# Reading a Nanobody Interface, One Variant at a Time

## The target and the starting design

The target was an acyl-CoA thioester hydrolase of the YbgC/YbaW family from Leptospira; enzymes of this kind split the thioester bond that joins an acyl group to coenzyme A. The binder was a nanobody of 112 residues. Structures and binding changes alike came from computer prediction, not from the lab.

Target sequence: MPSDESEFFYILRVRYSEIDAQAVVFNAHYLTYFDTALNEYMRYLKYDYMGELEKNGLDFVVTRALIEYKSPARFDEELKIYVKAGEIKPASIQWNIQVRKLTDNSLVCTGELTWAFLQLESRKPAKLPEVFKNLSSKSRS

Starting nanobody sequence: EVQLVESGGGLVQAGGSLRLSCVASGIDVGRDIMAWYRQPPGNERDWVATIYKSSIYYADSVKGRFTVSRDNAKNTLYLQMNSLEPEDTATYYCWDDRTDIWGQGTLVTVSS

Here is the predicted structure of the unmutated complex.
Amino acid sequence: MPSDESEFFYILRVRYSEIDAQAVVFNAHYLTYFDTALNEYMRYLKYDYMGELEKNGLDFVVTRALIEYKSPARFDEELKIYVKAGEIKPASIQWNIQVRKLTDNSLVCTGELTWAFLQLESRKPAKLPEVFKNLSSKSRS
Amino acid sequence: EVQLVESGGGLVQAGGSLRLSCVASGIDVGRDIMAWYRQPPGNERDWVATIYKSSIYYADSVKGRFTVSRDNAKNTLYLQMNSLEPEDTATYYCWDDRTDIWGQGTLVTVSS
């Protein structure tokens, strides 16, 4: 079985402030974890968001987020946050995300997050940057 | 499959109003970024408006005269066009980025 050797993941450690009254990560913090991992993935891909915004007026918004919670994470656990391109469209990209515990690779949650690209001033739909389009050749769906 | 069906076009006198509808199937109108475009006779499609979530943005040429809205229960996007001018004559299309799908369009003709 071929594996996806281009899989990107980011590791973070659960902080005390992220724990709810049941001693597990409060569900909303997973969106922050997704955002953190995606920011690191953009850095890995050499996508300069601020430069594109300033030079080309190219912005994006999150239009959709879906999270499915599988098992809890607790204080001080390390999490691998896998990020992979899913459906790619002319002006948008869906990110497929898995959160797994570093220690035993058990699945904590999955996510889908959609970025839609827009012109900063007009908010006219804008073409997906080429760097993101190229991910489809690696991510065979 | 995904389909977008525009309707509500017709012939109208300058200064008049029309309401266009875009009925979607196979997608959720409230979920994706959507837009209205128009194609004047013999010209390229021009952007008219973008809607995503609760935000709506308009081209300068239509701002203040056109209004976009959604009815999620009917899975329908609307374009209310007021104070129509002959320059608004075009085939109007709704657009969805999910599959790069265009409707068939609905013709609006504004006579002087």
């Amino acid at each position: 079985m071929p594996s996806d050797e281009s899989e990107f993941f980011y590791i973070l450690r659960v902080r005390y402030s992220e724990i709810d009254a049941q001693a597990v990560v409060f569900n909303a913090h997973y969106l922050t974890y997704f955002d953190t991992a995606l920011n690191e993935y953009m850095r890995y891909l050499k996508y300069d968001y601020m430069g594109e915004l300033e030079k080309n007026g190219l912005d994006f918004v999150v239009t959709r987020a879906l999270i499915e919670y599988k098992s809890p994470a607790r204080f001080d656990e390390e999490l691998k946050i896998y990020v992979k391109a899913g459906e790619i469209k002319p002006a948008s990209i869906q990110w497929n995300i898995q959160v797994r515990k570093l220690t035993d690779n058990s699945l904590v949650c999955t996510g889908e997050l959609t970025w839609a690209f827009l012109q900063l001033e007009s908010r006219k739909p804008a073409k997906l940057p080429e760097v993101f389009k190229n991910l489809s050749s690696k991510s065979r769906s | 499959e995904v389909q977008l069906v525009e309707s509500g076009g017709g012939l109208v006198q300058a200064g008049g109003s029309l309401r266009l509808s875009c009925v979607a199937s196979g997608i959720d109108v409230g979920r994706d970024i959507m837009a209205w475009y128009r194609q004047p006779p013999g010209n390229e499609r021009d952007w008219v408006a973008t809607i995503y979530k609760s935000s709506i943005y308009y081209a300068d040429s239509v701002k203040g005269r056109f209004t976009v809205s959604r009815d999620n229960a009917k899975n329908t996007l609307y374009l209310q066009m007021n104070s129509l001018e002959p320059e608004d004559t075009a085939t109007y299309y709704c657009w969805d980025d999910r599959t790069d799908i265009w409707g068939q369009g609905t013709l609006v003709t504004v006579s002087s």

Residue numbers simply count along each chain as shown, so they may differ from standard antibody numbering.

In its modelled pose, the starting nanobody used all three CDRs and one framework residue. From CDR1, I33 packed against the target's A116, L118 and P125, while D32 formed a salt bridge with the target's K89 and R31 lay against R64, a residue of like charge. Framework W47 rested on the target's S122 and K124.

In CDR2, the side chain of T50 hydrogen-bonded to the backbone of the target's R123, K53 did the same to V62, and Y52 and Y57 both reached R123. In CDR3, W95 covered the target's A91 and P125, D97 hydrogen-bonded around A91 and S92, and R98 sat on K89. The surface was therefore mixed: nonpolar patches at A91, A116, L118 and P125, with positive charge nearby from R64, K89, R123 and K124.

## D to I at position 97 with T to H at position 99

This double mutation in CDR3 brought a predicted gain, and both changes entered the baseline. D97 had hydrogen-bonded to the target's S92 and to the backbone of A91 and S92; I97 gave that up and packed on P125 instead. H99 came only loosely near K89, where T99 had made no steady contact. Elsewhere, W47 gained contact with P125, while R31 left R64 and D32 lost its salt bridge with K89. A nonpolar side chain probably suited P125 better than an acid did, but this variant could not separate the two mutations.

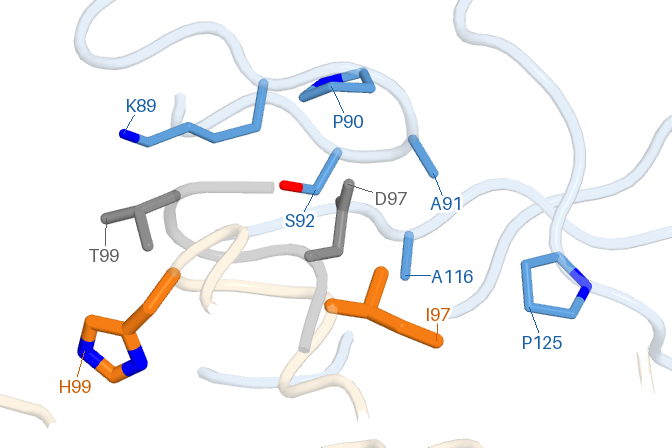
D to I at position 97 and T to H at position 99, with the old side chains in gray, the new ones in orange and target residues K89, P90, A91, S92, A116 and P125 in blue. Throughout, dashed lines are the polar contacts of just the one model drawn; only those that persist from model to model count as bonds in the text.

## W to V at position 95

This CDR3 mutation carried a large predicted loss, and W95 stayed. In the baseline, W95 packed on the target's P125. The model did not settle on a reliable pose for the variant, so V95 had no contacts worth reading. Valine is much smaller and has no aromatic ring, so it probably could not cover the same nonpolar surface.

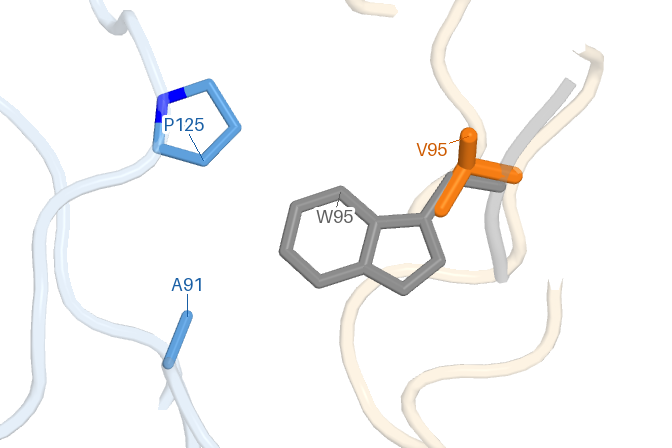
W to V at position 95, with the variant laid onto the earlier design's pose and target residues A91 and P125 drawn.

## W to M at position 95

Methionine at the same position was also predicted to bind far more weakly, and the baseline was unchanged. Once more the contact at stake was W95 against the target's P125, and once more the variant's pose was too uncertain to interpret. Methionine is longer than valine and still nonpolar, so greasiness alone was apparently not enough. The broad aromatic ring of tryptophan is the likelier requirement.

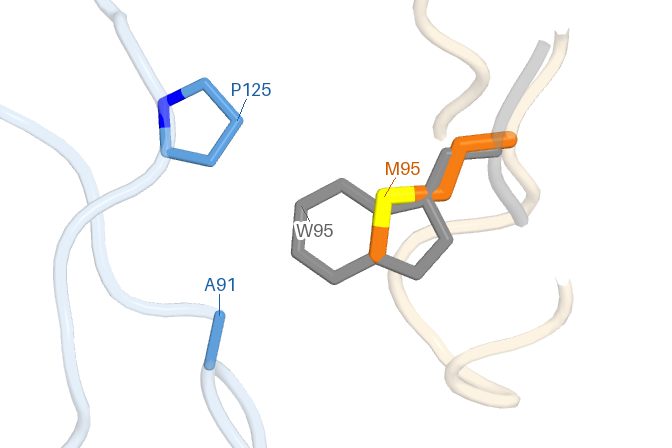
W to M at position 95, with the variant laid onto the earlier design's pose and target residues A91 and P125 drawn.

## Y to Q at position 52 with Y to E at position 57

Together, these CDR2 mutations were predicted to destabilize the complex severely, and neither was kept. Y52 had packed on the target's V61 and T63 and hydrogen-bonded to the backbone of V62, while Y57 had packed on R123. No trustworthy pose emerged to show what replaced those contacts. Q and E are polar and lack a ring, which may have cost packing at both places, though the share of each mutation is unknown. The negative charge of E near the positive R123 was evidently no rescue.

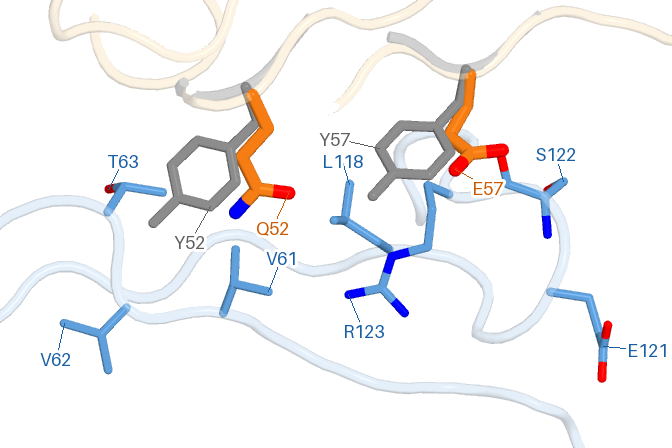
Y to Q at position 52 and Y to E at position 57, with the variant laid onto the earlier design's pose and target residues V61, V62, T63, L118, E121, S122 and R123 drawn.

## Y to L at position 57 with I to V at position 97

A large predicted loss followed this pair, and both residues reverted to the baseline. Y57 had packed on the target's R123 and I97 on P125. The variant's pose was not dependable, so the new contacts could not be judged. Leucine lacks tyrosine's ring and valine is slightly smaller than isoleucine; either change could have mattered.

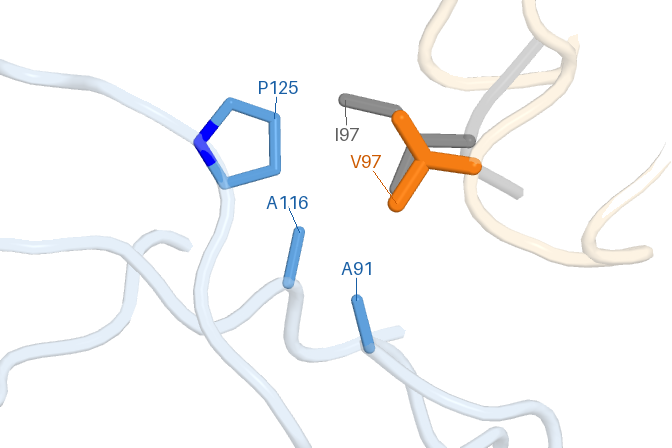
I to V at position 97, with target residues A91, A116 and P125 drawn.

## T to L at position 50

This CDR2 variant was predicted to bind far more weakly, so T50 remained. The side chain of T50 had hydrogen-bonded to the backbone of the target's R123. Leucine has no group that can make such a bond, and its loss is a likely reason for the outcome. The model offered no firm pose to check this against.

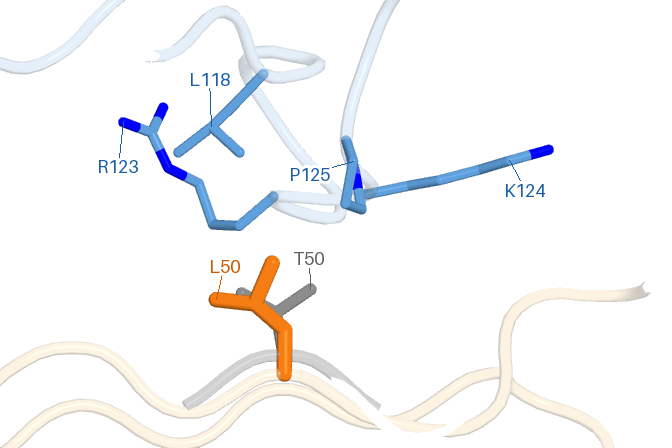
T to L at position 50, with the variant laid onto the earlier design's pose and target residues L118, R123, K124 and P125 drawn.

## T to P at position 50

Proline, too, gave a large predicted loss, and the baseline held. Its side chain, like leucine's, cannot hydrogen-bond to the backbone of the target's R123. The pose was again unreliable, but two quite different nonpolar replacements had now fared equally badly, which fits a need for threonine's polar group.

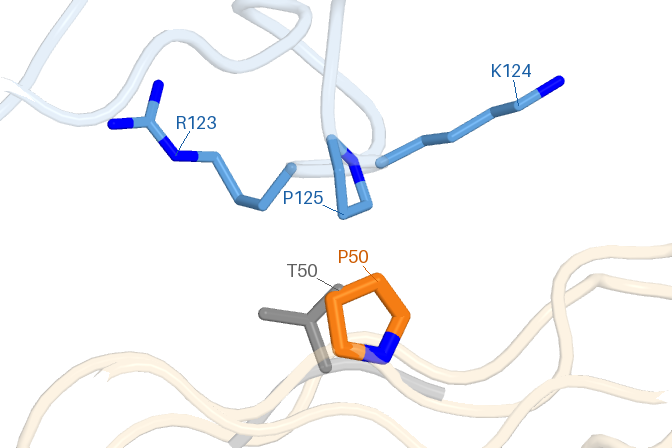
T to P at position 50, with the variant laid onto the earlier design's pose and target residues R123, K124 and P125 drawn.

## R to N at position 31

This CDR1 mutation gave a predicted gain, and N31 joined I97 and H99 in the baseline. By this stage R31 had only a marginal contact with the target's T63, and N31 made no steady contact at all. The contacts therefore do not explain the improvement.

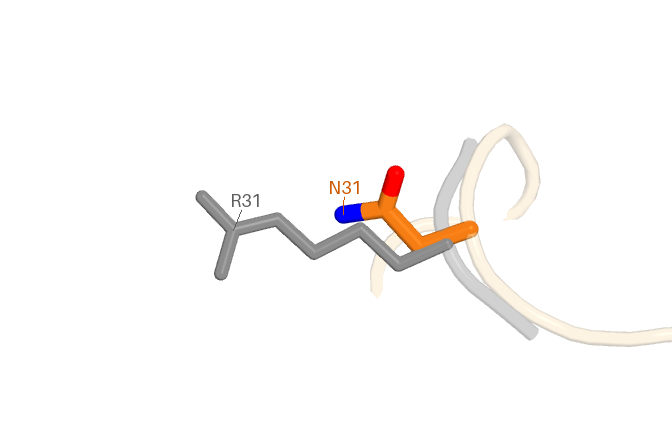
R to N at position 31, with no target residue close enough to be drawn.

## R to K at position 98

Although it kept the positive charge, this CDR3 mutation brought a large predicted loss, and R98 stayed. R98 had packed on the target's R64 and T114, and its own backbone had hydrogen-bonded to S92. K98 kept the packing on T114 and the closeness to like-charged R64, but lost the packing on R64 and the bond to S92. Y52 also lost its bond to the backbone of V62. Since charge was unchanged, the larger, flatter end of arginine was probably what mattered.

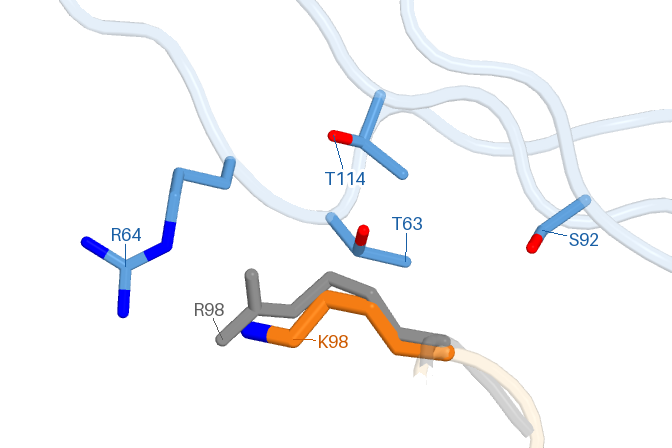
R to K at position 98, with target residues T63, R64, S92 and T114 drawn.

## I to D at position 97 with R to K at position 98

This pair also gave a predicted loss, though not so large a one, and the baseline was untouched. Here the nanobody took up a different pose. D97 formed a salt bridge with the target's K80 and a hydrogen bond with Y82, while K98 packed on S6 and its backbone bonded to that of E7. Opposite charges explain the attraction to K80, but the new site was still predicted to be the poorer one. Because the whole binder had moved, this result says little about either position at the original site.

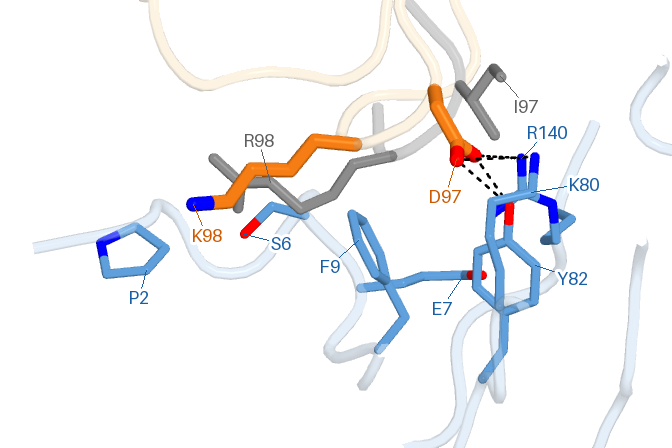
I to D at position 97 and R to K at position 98, with the old binder laid onto the new pose and target residues P2, S6, E7, F9, K80, Y82 and R140 drawn.

## Y to G at position 52 with Y to D at position 57

These two CDR2 mutations were predicted to weaken binding greatly, and both tyrosines stayed for the moment. Y52 had packed on the target's V61 and hydrogen-bonded to the backbone of V62; Y57 had packed on R123. Glycine has no side chain to replace the first set of contacts, and aspartate is small and has no ring for the second. With no confident model of the variant, the blame cannot be divided.

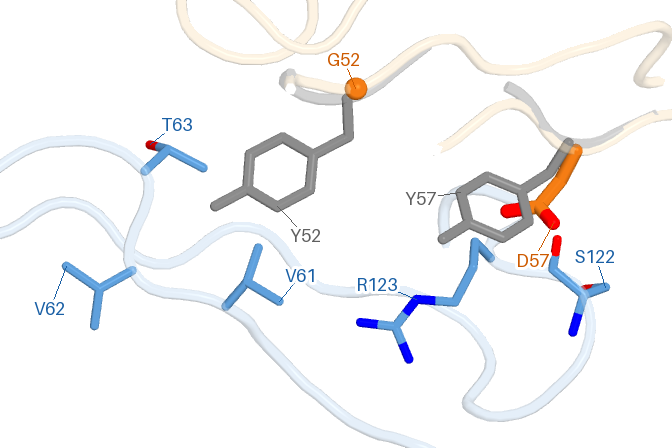
Y to G at position 52 and Y to D at position 57, with the variant laid onto the earlier design's pose and target residues V61, V62, T63, S122 and R123 drawn.

## I to R at position 97 with D to E at position 100

The predicted loss was large for this CDR3 pair, and neither mutation was kept. I97 had packed on the target's A91 and P125, and D100 on K89 and P90. Arginine would place a charge against a nonpolar patch, a plausible cause. Glutamate preserves the negative charge but is longer, and its part remains unclear because the pose could not be trusted.

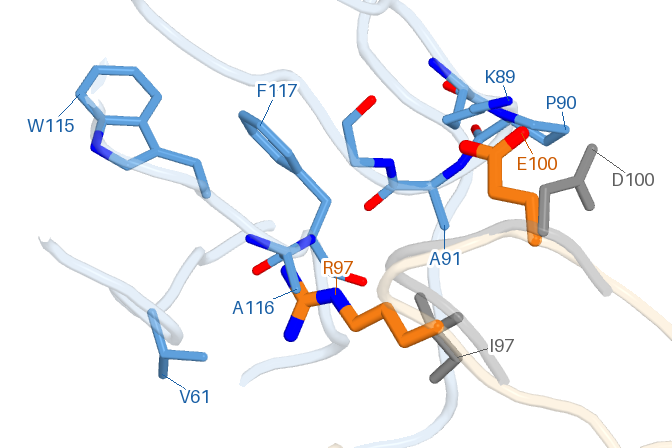
I to R at position 97 and D to E at position 100, with the variant laid onto the earlier design's pose and target residues V61, K89, P90, A91, S92, W115, A116 and F117 drawn.

## Y to V at position 52 with Y to H at position 57

This CDR2 pair produced a predicted gain, and V52 and H57 both entered the baseline. V52 gave up tyrosine's packing on the target's V61 and its bond to the backbone of V62, keeping only a faint contact with L118. H57 still packed on R123, as Y57 had. Histidine's ring may explain why that contact survived, but nothing in the contacts accounts for the overall gain, and the two mutations were not tested apart.

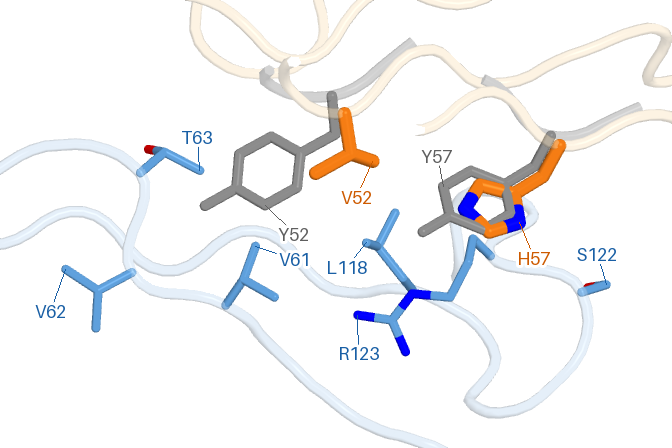
Y to V at position 52 and Y to H at position 57, with target residues V61, V62, T63, L118, S122 and R123 drawn.

## I to A at position 97 with D to K at position 100

Another large predicted loss came from this CDR3 pair, and the baseline stood. Alanine offers far less nonpolar surface than isoleucine for the target's A91 and P125. Lysine would set a positive charge beside K89, where D100 had been negative. Either could have done the harm, and the pose was too uncertain to tell.

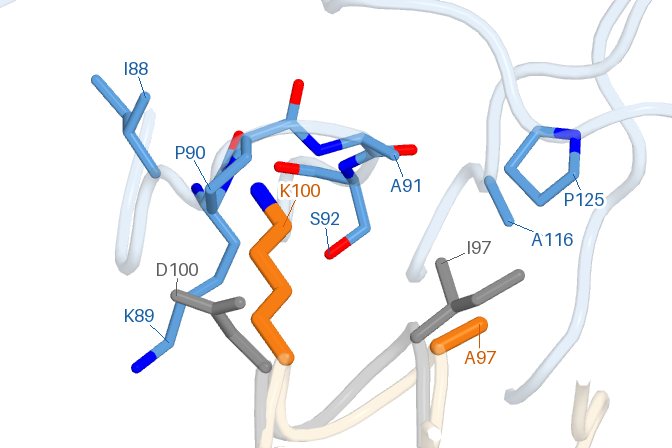
I to A at position 97 and D to K at position 100, with the variant laid onto the earlier design's pose and target residues I88, K89, P90, A91, S92, A116 and P125 drawn.

## I to D at position 97

Restoring the original aspartate alone caused a large predicted loss, so I97 remained. D97 regained hydrogen bonds to the target's S92 and to the backbone of A91 and S92, and still touched A91, but the packing on P125 was gone. R98 also lost T114, and D100 lost K89. Some contacts were gained, among them T50 on P125, yet they did not compensate. Nonpolar packing was probably worth more here than the extra hydrogen bonds.

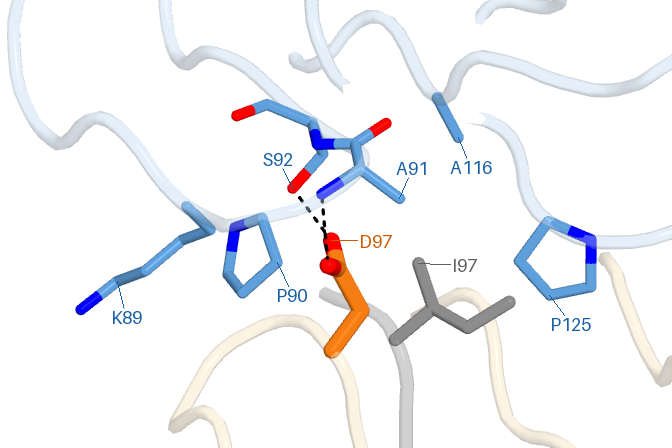
I to D at position 97, with target residues K89, P90, A91, S92, A116 and P125 drawn.

## The final design

The best design overall was the baseline left after the last variant, carrying N31, V52, H57, I97 and H99. It was predicted to bind much more tightly than the starting nanobody, with moderate confidence in the modelled interface.

Final nanobody sequence: EVQLVESGGGLVQAGGSLRLSCVASGIDVGNDIMAWYRQPPGNERDWVATIVKSSIHYADSVKGRFTVSRDNAKNTLYLQMNSLEPEDTATYYCWDIRHDIWGQGTLVTVSS

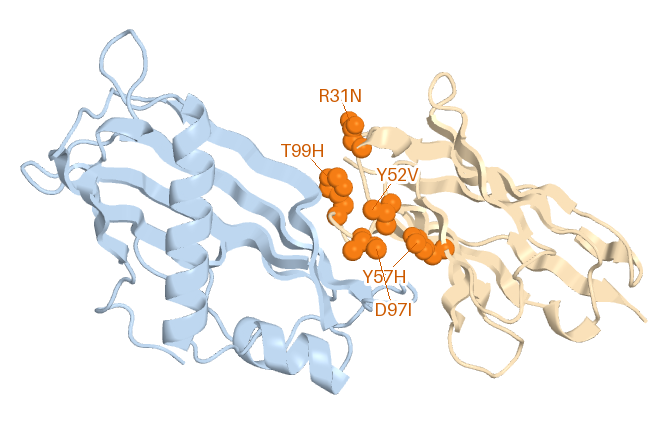
The whole final complex, with the target in pale blue, the binder in pale orange and the side chains that differ from the start shown as orange spheres.

## What this target wants from a binder

The predictions favored a nonpolar core in CDR3. Position 95 called for a large aromatic side chain against the target's P125, since neither valine nor methionine served. Position 97 favored isoleucine against A91 and P125. Aspartate alone was poor there, while the cases against valine, arginine and alanine are weaker because each came with a second mutation.

Around that core, precise polar contacts counted. Position 50 favored threonine, whose side chain can bond to the backbone of R123, over nonpolar leucine or proline. Position 98 favored arginine over lysine, so matching charge was not enough. At position 100, aspartate beside K89 was the safer choice, though its replacements were never tested alone.

In CDR2, a ring at position 57, from tyrosine or histidine, fitted the packing on R123, whereas acids and leucine appeared only in losing pairs. Position 52 tolerated valine but not, in the pairs tried, glutamine or glycine. At position 31, asparagine was favored over arginine for reasons the contacts do not show. I33 and W47 also touched the target in the final model, but neither was varied, so their importance remains open.